Mutating a minibinder against 6-carboxy-5,6,7,8-tetrahydropterin synthase

The target was 6-carboxy-5,6,7,8-tetrahydropterin synthase from Bacteroidota.

Target sequence: MSELHITREFRFEGAHALTHYDGKCRHIHGHSYRLMVTVKGEPSLVPGDPKSGMIMDFNDLKKIVTRYIIEPLDHSLMLRQDAPLSRELAQHYDNVIIFDFQPTCEQLVLHIAQILEPVITPPNRLHRVRLYETPTSFAEWVK

Starting binder sequence: MKDLRLTTIRIYKKKGIVQFQFLLKRKSKDGNYWEPEKFEIVEFPSETADEKGKETAEKLIKEAQ

In silico complex, binder last:
């Protein structure tokens, strides 16, 4: 039996610094992130259901990802809790985000997937999260 | 507890508000990865955020045991 997926693309701007990294990424720098979220499921076949033929309404997926991922992360500075001056920066700027992990592309994609997975409830399932930090470089979670 | 892990995100929002995002995870049955179980968002004034954030984290762990 074929598998059905729906995918929605999102974008956000974020800056980060990678604590204790020995290259350029230890400095604060920014990316234009592109996020792709894929949900799998079965279309509703319930007669008279206004959502018949849909796995999940694209507007509902948009609302979930926008609320839990895009709104917190967009135009943020993302730092690990041991980053220098994190508290001082927060005194002068809004949307400074402190993680208990290093906010690499790989860790961010895993984190995003782990937030979305419990929020996307049966019969639908989160299938894939892909996060581009440049036009050609991405990390991807698949389940 | 060795089967539970809490990931904490702290967001310094508009002056005077700190938002915490807690992601509670439980070790998979095969032990190979951490499965998300609960996602909780709370906000506190910055003056009490450290104390209230710690209390919330402890409550989430205790309730999941």
């Amino acid at each position: 039996m074929s598998e059905l997926h729906i995918t929605r693309e999102f974008r956000f701007e974020g800056a980060h610094a990678l604590t204790h990294y020995d290259g350029k990424c230890r400095h604060i720098h920014g990316h234009s992130y592109r996020l792709m979220v894929t949900v799998k499921g079965e279309p509703s076949l319930v007669p008279g259901d206004p959502k018949s033929g849909m796995i999940m309404d694209f507007n509902d997926l948009k609302k979930i990802v926008t609320r839990y991922i895009i709104e917190p992360l967009d135009h943020s500075l993302m730092l690990r809790q041991d980053a220098p001056l994190s508290r001082e920066l927060a005194q002068h700027y809004d949307n400074v985000i402190i993680f208990d992990f290093q906010p690499t592309c790989e860790q961010l994609v895993l984190h995003i997937a782990q937030i979305l997975e419990p929020v996307i409830t049966p019969p639908n399932r989160l299938h894939r999260v892909r996060l581009y930090e440049t036009p050609t470089s991405f990390a991807e979670w698949v389940k | 507890m060795k089967d539970l892990r809490l990931t904490t995100i702290r967001i310094y929002k508009k002056k005077g508000i700190v938002q915490f995002q807690f992601l509670l995870k439980r070790k998979s049955k095969d032990g190979n990865y951490w499965e998300p179980e609960k996602f909780e968002i709370v906000e506190f004034p910055s003056e009490t955020a450290d104390e209230k954030g710690k209390e919330t984290a402890e409550k989430l762990i205790k309730e999941a045991q």

All structures and binding effects described here were computed, not measured.

The first step combined Leu6 to His in the binder's first strand with Pro36 to Tyr in its third, and the pair made predicted binding far worse. Leu6 had only grazed target Asp100, whereas Pro36 had rested against target Gln114, Glu117 and Pro118. The variant could not be placed reliably on the target. A bulky tyrosine may have fitted poorly where the compact proline had sat, but this step could not separate the mutations, and both were dropped.

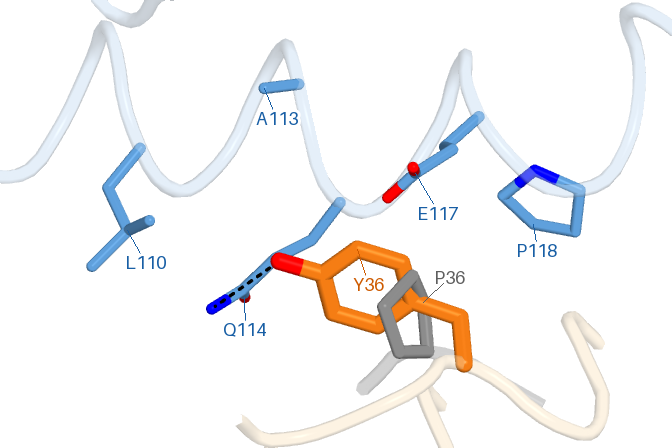
Pro36 to Tyr, with the old side chain in gray, the new one in orange, and target residues including Gln114, Glu117 and Pro118 in blue. In every panel, a dashed line is a polar contact in that particular model; some don't hold up in repeat predictions, and the text doesn't count them.

In silico, the affinity of the Tyr12 to Phe variant improved over the starting design. This first-strand tyrosine had hydrogen-bonded to target Arg87. Phenylalanine, lacking the hydroxyl, lay against Arg87 instead and no longer packed against target Val96, but it kept its contact with Ala90 and Ile98 and its backbone hydrogen bonds to Asn95 and Val96. Binder Tyr33 also gained hydrogen bonds to target Glu117 and Trp141. The largely nonpolar patch probably suited a plain ring, and Phe12 was kept.

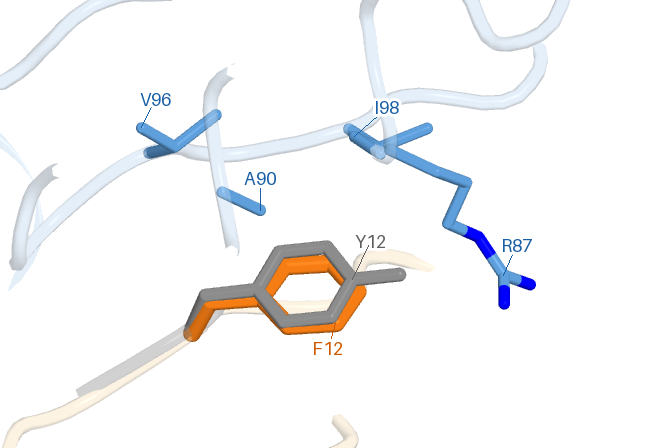
Tyr12 to Phe, with target Arg87, Ala90, Val96 and Ile98.

Introducing Phe39 to Leu in the third strand and Ser46 to Lys in a loop raised predicted binding. Leucine met target Tyr68 and Ile115 as phenylalanine had, while Lys46 brushed target Ala90 and Gln91 where serine had made no lasting contact. Either a better hydrophobic fit or the longer reach of lysine could have helped. Both mutations were carried forward.

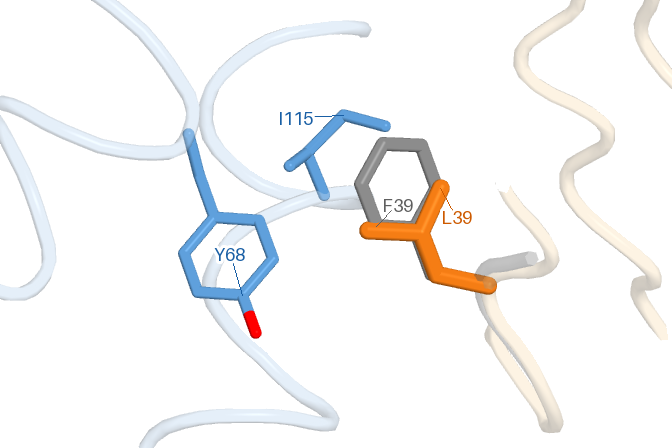
Phe39 to Leu, with target Tyr68 and Ile115.

With Asn32 to Lys, in a binder loop, expected affinity fell sharply. Neither residue made steady contact with the target, but nearby binder Trp34 lost its backbone hydrogen bond to target Gln114. Asparagine may have supported a loop shape that positioned its neighbors, and it was retained.

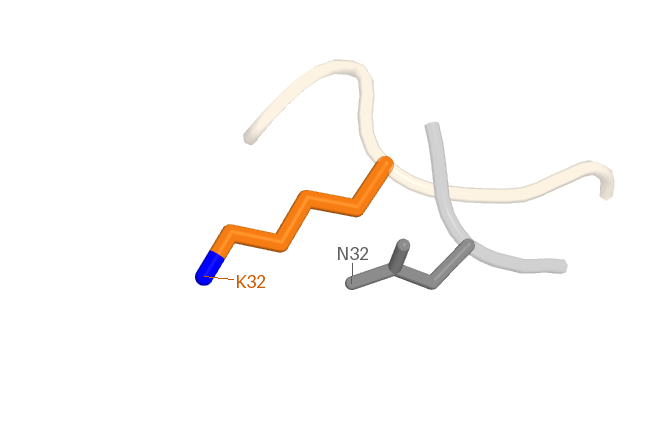
Asn32 to Lys, with no target residue close enough to be drawn.

Compared with the best design so far, the binder carrying Lys14 to Asn showed a large loss of predicted affinity. The first-strand lysine had lain against target Asp94, which the shorter, neutral asparagine scarcely reached. The binder shifted: backbone pairing with target Asp100 passed from Thr8 to Thr7, and Thr7 left target Phe101. New contacts, including a salt bridge from binder Arg5 to Asp100, evidently did not compensate. Lys14 stayed, its length and charge perhaps helping to align the strand.

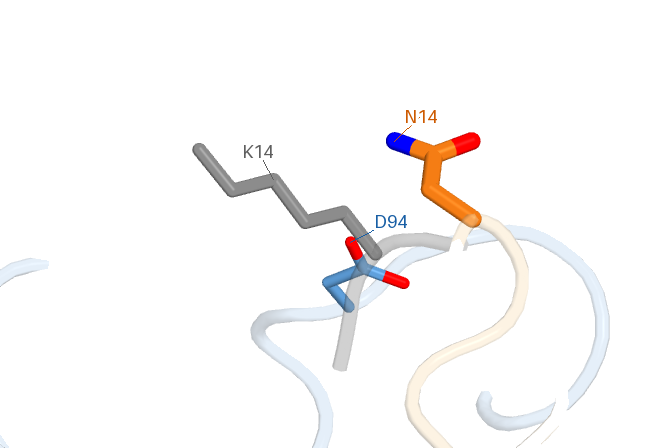
Lys14 to Asn, with target Asp94.

When Thr8 to Ile was modeled in the first strand, the complex was about as stable as before. Isoleucine lost the backbone-to-backbone pairing with target Asp100 but still hydrogen-bonded to that residue through its own backbone, an interaction that apparently did not require threonine. The mutation was not adopted.

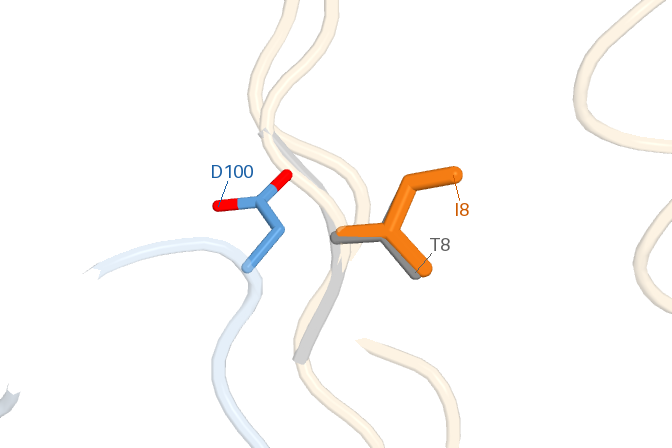
Thr8 to Ile, with target Asp100.

Gln19 to Glu, in the second strand, made no appreciable difference to predicted binding. Neither side chain engaged the target steadily, so the added charge probably had little to act on. Gln19 remained.

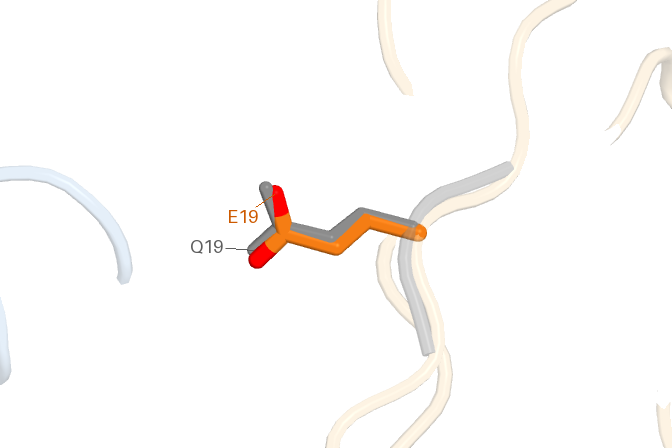
Gln19 to Glu, with no target residue near enough to be shown.

The computed affinity of the Lys46 to Ile variant declined steeply relative to the best design so far. The loop lost its light contact with target Ala90 and Gln91, and the binder shifted, with the same exchange of contacts around target Asp100 seen for Lys14 to Asn. Serine had also lacked steady contact here, so the trouble may have been a branched, hydrophobic residue in a loop better suited to polar ones. Lys46 was retained.

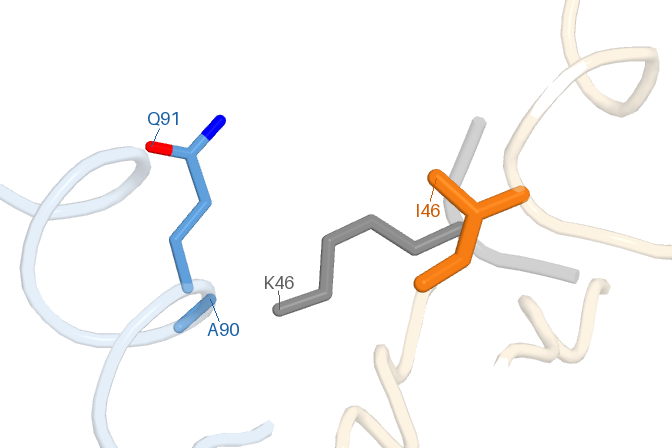
Lys46 to Ile, with target Ala90 and Gln91.

Introducing Lys25 to Leu in the second strand lowered predicted binding. Leucine pressed against target Gln114, which lysine had only skimmed, but the backbone hydrogen bond from binder Trp34 to Gln114 disappeared. Nonpolar packing against a polar side chain seemed a poor trade for that bond, and the mutation was dropped.

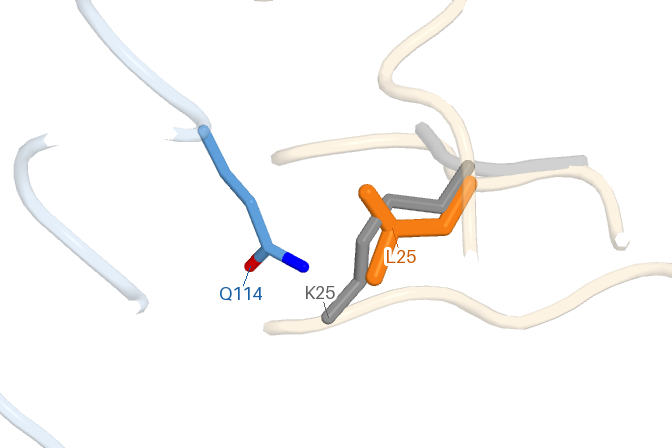
Lys25 to Leu, with target Gln114.

With Leu39 to Met, expected affinity decreased greatly. Leucine had sat against target Tyr68 and Ile115, and the variant yielded no trustworthy bound arrangement. Since phenylalanine had also been accommodated here, the flexibility of methionine was a likelier fault than its size, though there were no contacts to confirm this. Leu39 stayed.

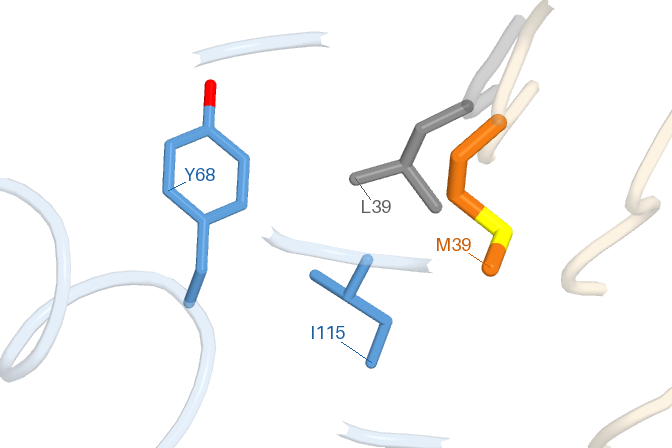
Leu39 to Met, with target Tyr68 and Ile115.

Against the best design so far, the binder carrying the reversion Phe12 to Tyr showed a large loss of modeled affinity. Residue 12 gave up its packing with target Ala90 and Ile98 and its backbone bonds to Asn95 and Val96, and merely grazed Asp94 and Asn95. The salt bridge from binder Asp50 to target Arg87 also went, as did the bond from binder Trp34 to target Gln114. This reinforced the inference that the hydroxyl was unwelcome, and Phe12 remained.

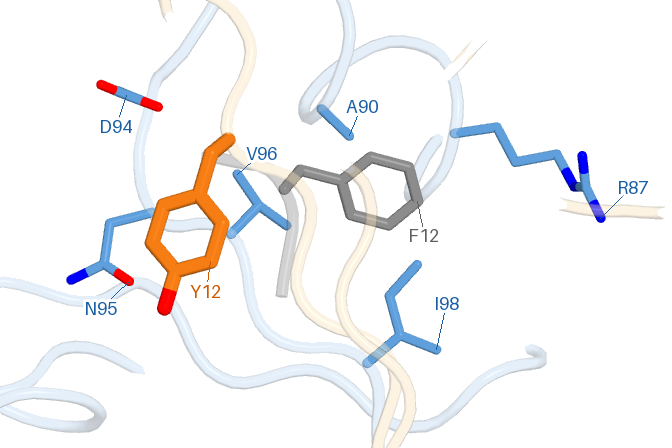
Phe12 to Tyr, with target Arg87, Ala90, Asp94, Asn95, Val96 and Ile98.

When Ile11 to Val in the first strand and Gln21 to Phe in the second were modeled together, stability was essentially unaffected. The smaller valine kept contact with target Ile97 but lost Pro72, while Phe21 settled against Pro72, which glutamine had hardly reached. One mutation may have offset the other. Neither was kept.

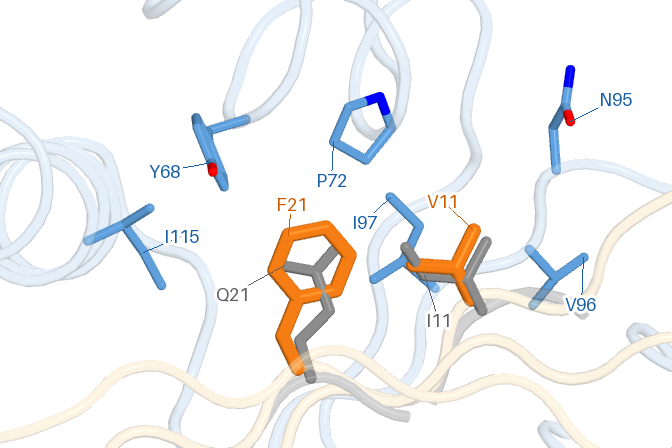
Ile11 to Val and Gln21 to Phe, with target residues including Pro72, Ile97 and Ile115.

Leu6 to His on its own left predicted binding about the same, and was not adopted. Histidine, like leucine, only brushed target Asp100. Binder Thr7 lost target Phe101, while binder Lys25 and Tyr33 gained contacts with target Gln114. This pointed to Pro36 to Tyr as the likely cause of the loss in the first step, although the surrounding design had changed since then.

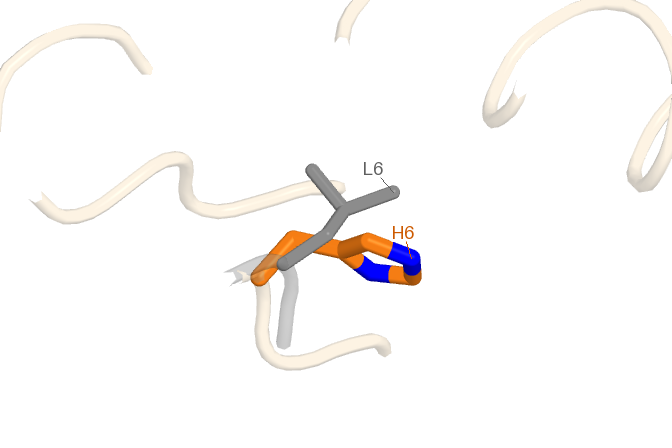
Leu6 to His, with no target residue close enough to be drawn.

In silico, the affinity of the Ile9 to Thr variant improved over the best design so far. In the first strand, isoleucine had contacted target Phe99 and His111, whereas threonine touched only Phe99. Binder Phe12 gained packing with target Val96, binder Lys25 packed against target Gln114, and binder Tyr33 hydrogen-bonded to that glutamine. In exchange, binder Thr8 lost its backbone pairing with target Asp100, and binder Leu39 left target Ile115. The smaller, more polar side chain may have let the interface settle more favorably, and Thr9 was carried forward.

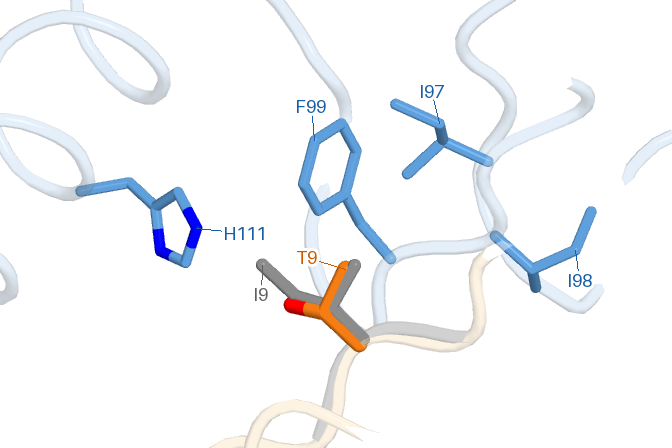
Ile9 to Thr, with target Ile97, Ile98, Phe99 and His111.

Introducing Thr8 to Arg together with Leu39 to Tyr lowered predicted binding severely. Thr8 had bonded through its backbone to target Asp100 and Leu39 had rested on target Tyr68, but no dependable placement emerged for the variant. Either the long, charged arginine or the polar-tipped tyrosine could have been responsible, and both were discarded.

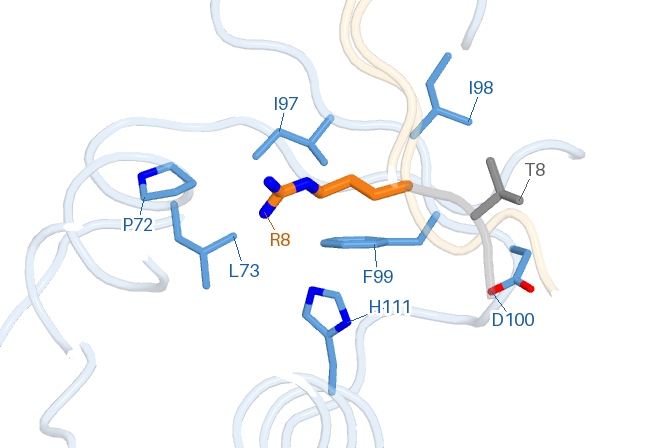
Thr8 to Arg, with target residues including Ile98, Phe99 and Asp100.

With Lys14 to Glu and the loop mutation Tyr33 to Ser, expected affinity dropped sharply. Glutamate lost contact with target Asp94, plausibly through charge repulsion. Serine gave up the tyrosine's hydrogen bonds to target Gln114, Glu117 and Trp141, along with its packing against those residues and Lys143. The binder also shifted. The damage could not be assigned to either mutation alone, and neither was kept.

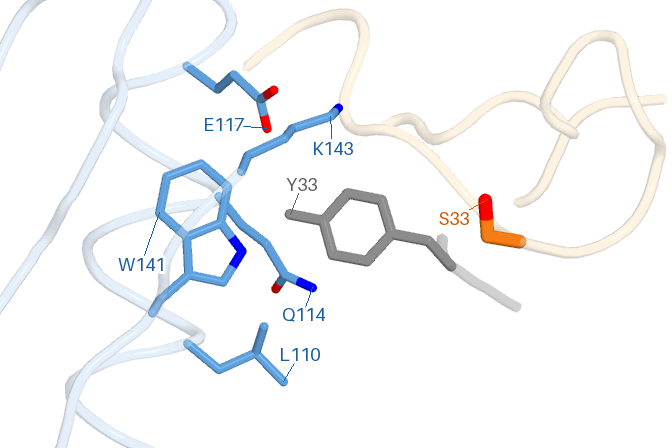
Tyr33 to Ser, with target Leu110, Gln114, Glu117, Trp141 and Lys143.

The best design overall carried Ile9 to Thr, Tyr12 to Phe, Phe39 to Leu and Ser46 to Lys. It was predicted to bind far better than the start, with a confidently modeled interface.

Final binder sequence: MKDLRLTTTRIFKKKGIVQFQFLLKRKSKDGNYWEPEKLEIVEFPKETADEKGKETAEKLIKEAQ

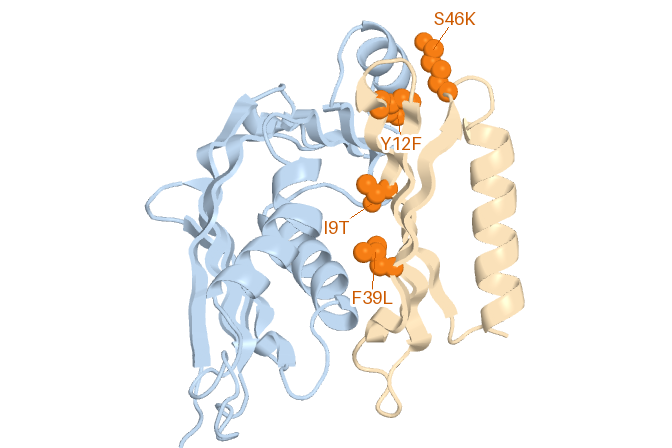
The final complex, with the target in pale blue, the binder in pale orange and the side chains that differ from the start as orange spheres.

The predictions favored a binder whose first strand paired with the target backbone at Asn95, Val96 and Ile98. Along that strand they preferred a small threonine at position 9, a ring without a hydroxyl at 12, and a long, positive lysine at 14 beside target Asp94. Around target Gln114 and Glu117, the favored design kept Lys25, a hydrogen-bonding aromatic at 33, the Trp34 backbone bond and a compact proline at 36. Binder Leu39 and Ile41 supplied hydrophobic contact with target Tyr68, and binder Asp50 formed a salt bridge with target Arg87.

The predictions disfavored tyrosine at binder position 12, asparagine at 14, leucine at 25 and methionine at 39. They also argued for care in loops with little direct contact, where Asn32 fared far better than lysine and Lys46 far better than isoleucine.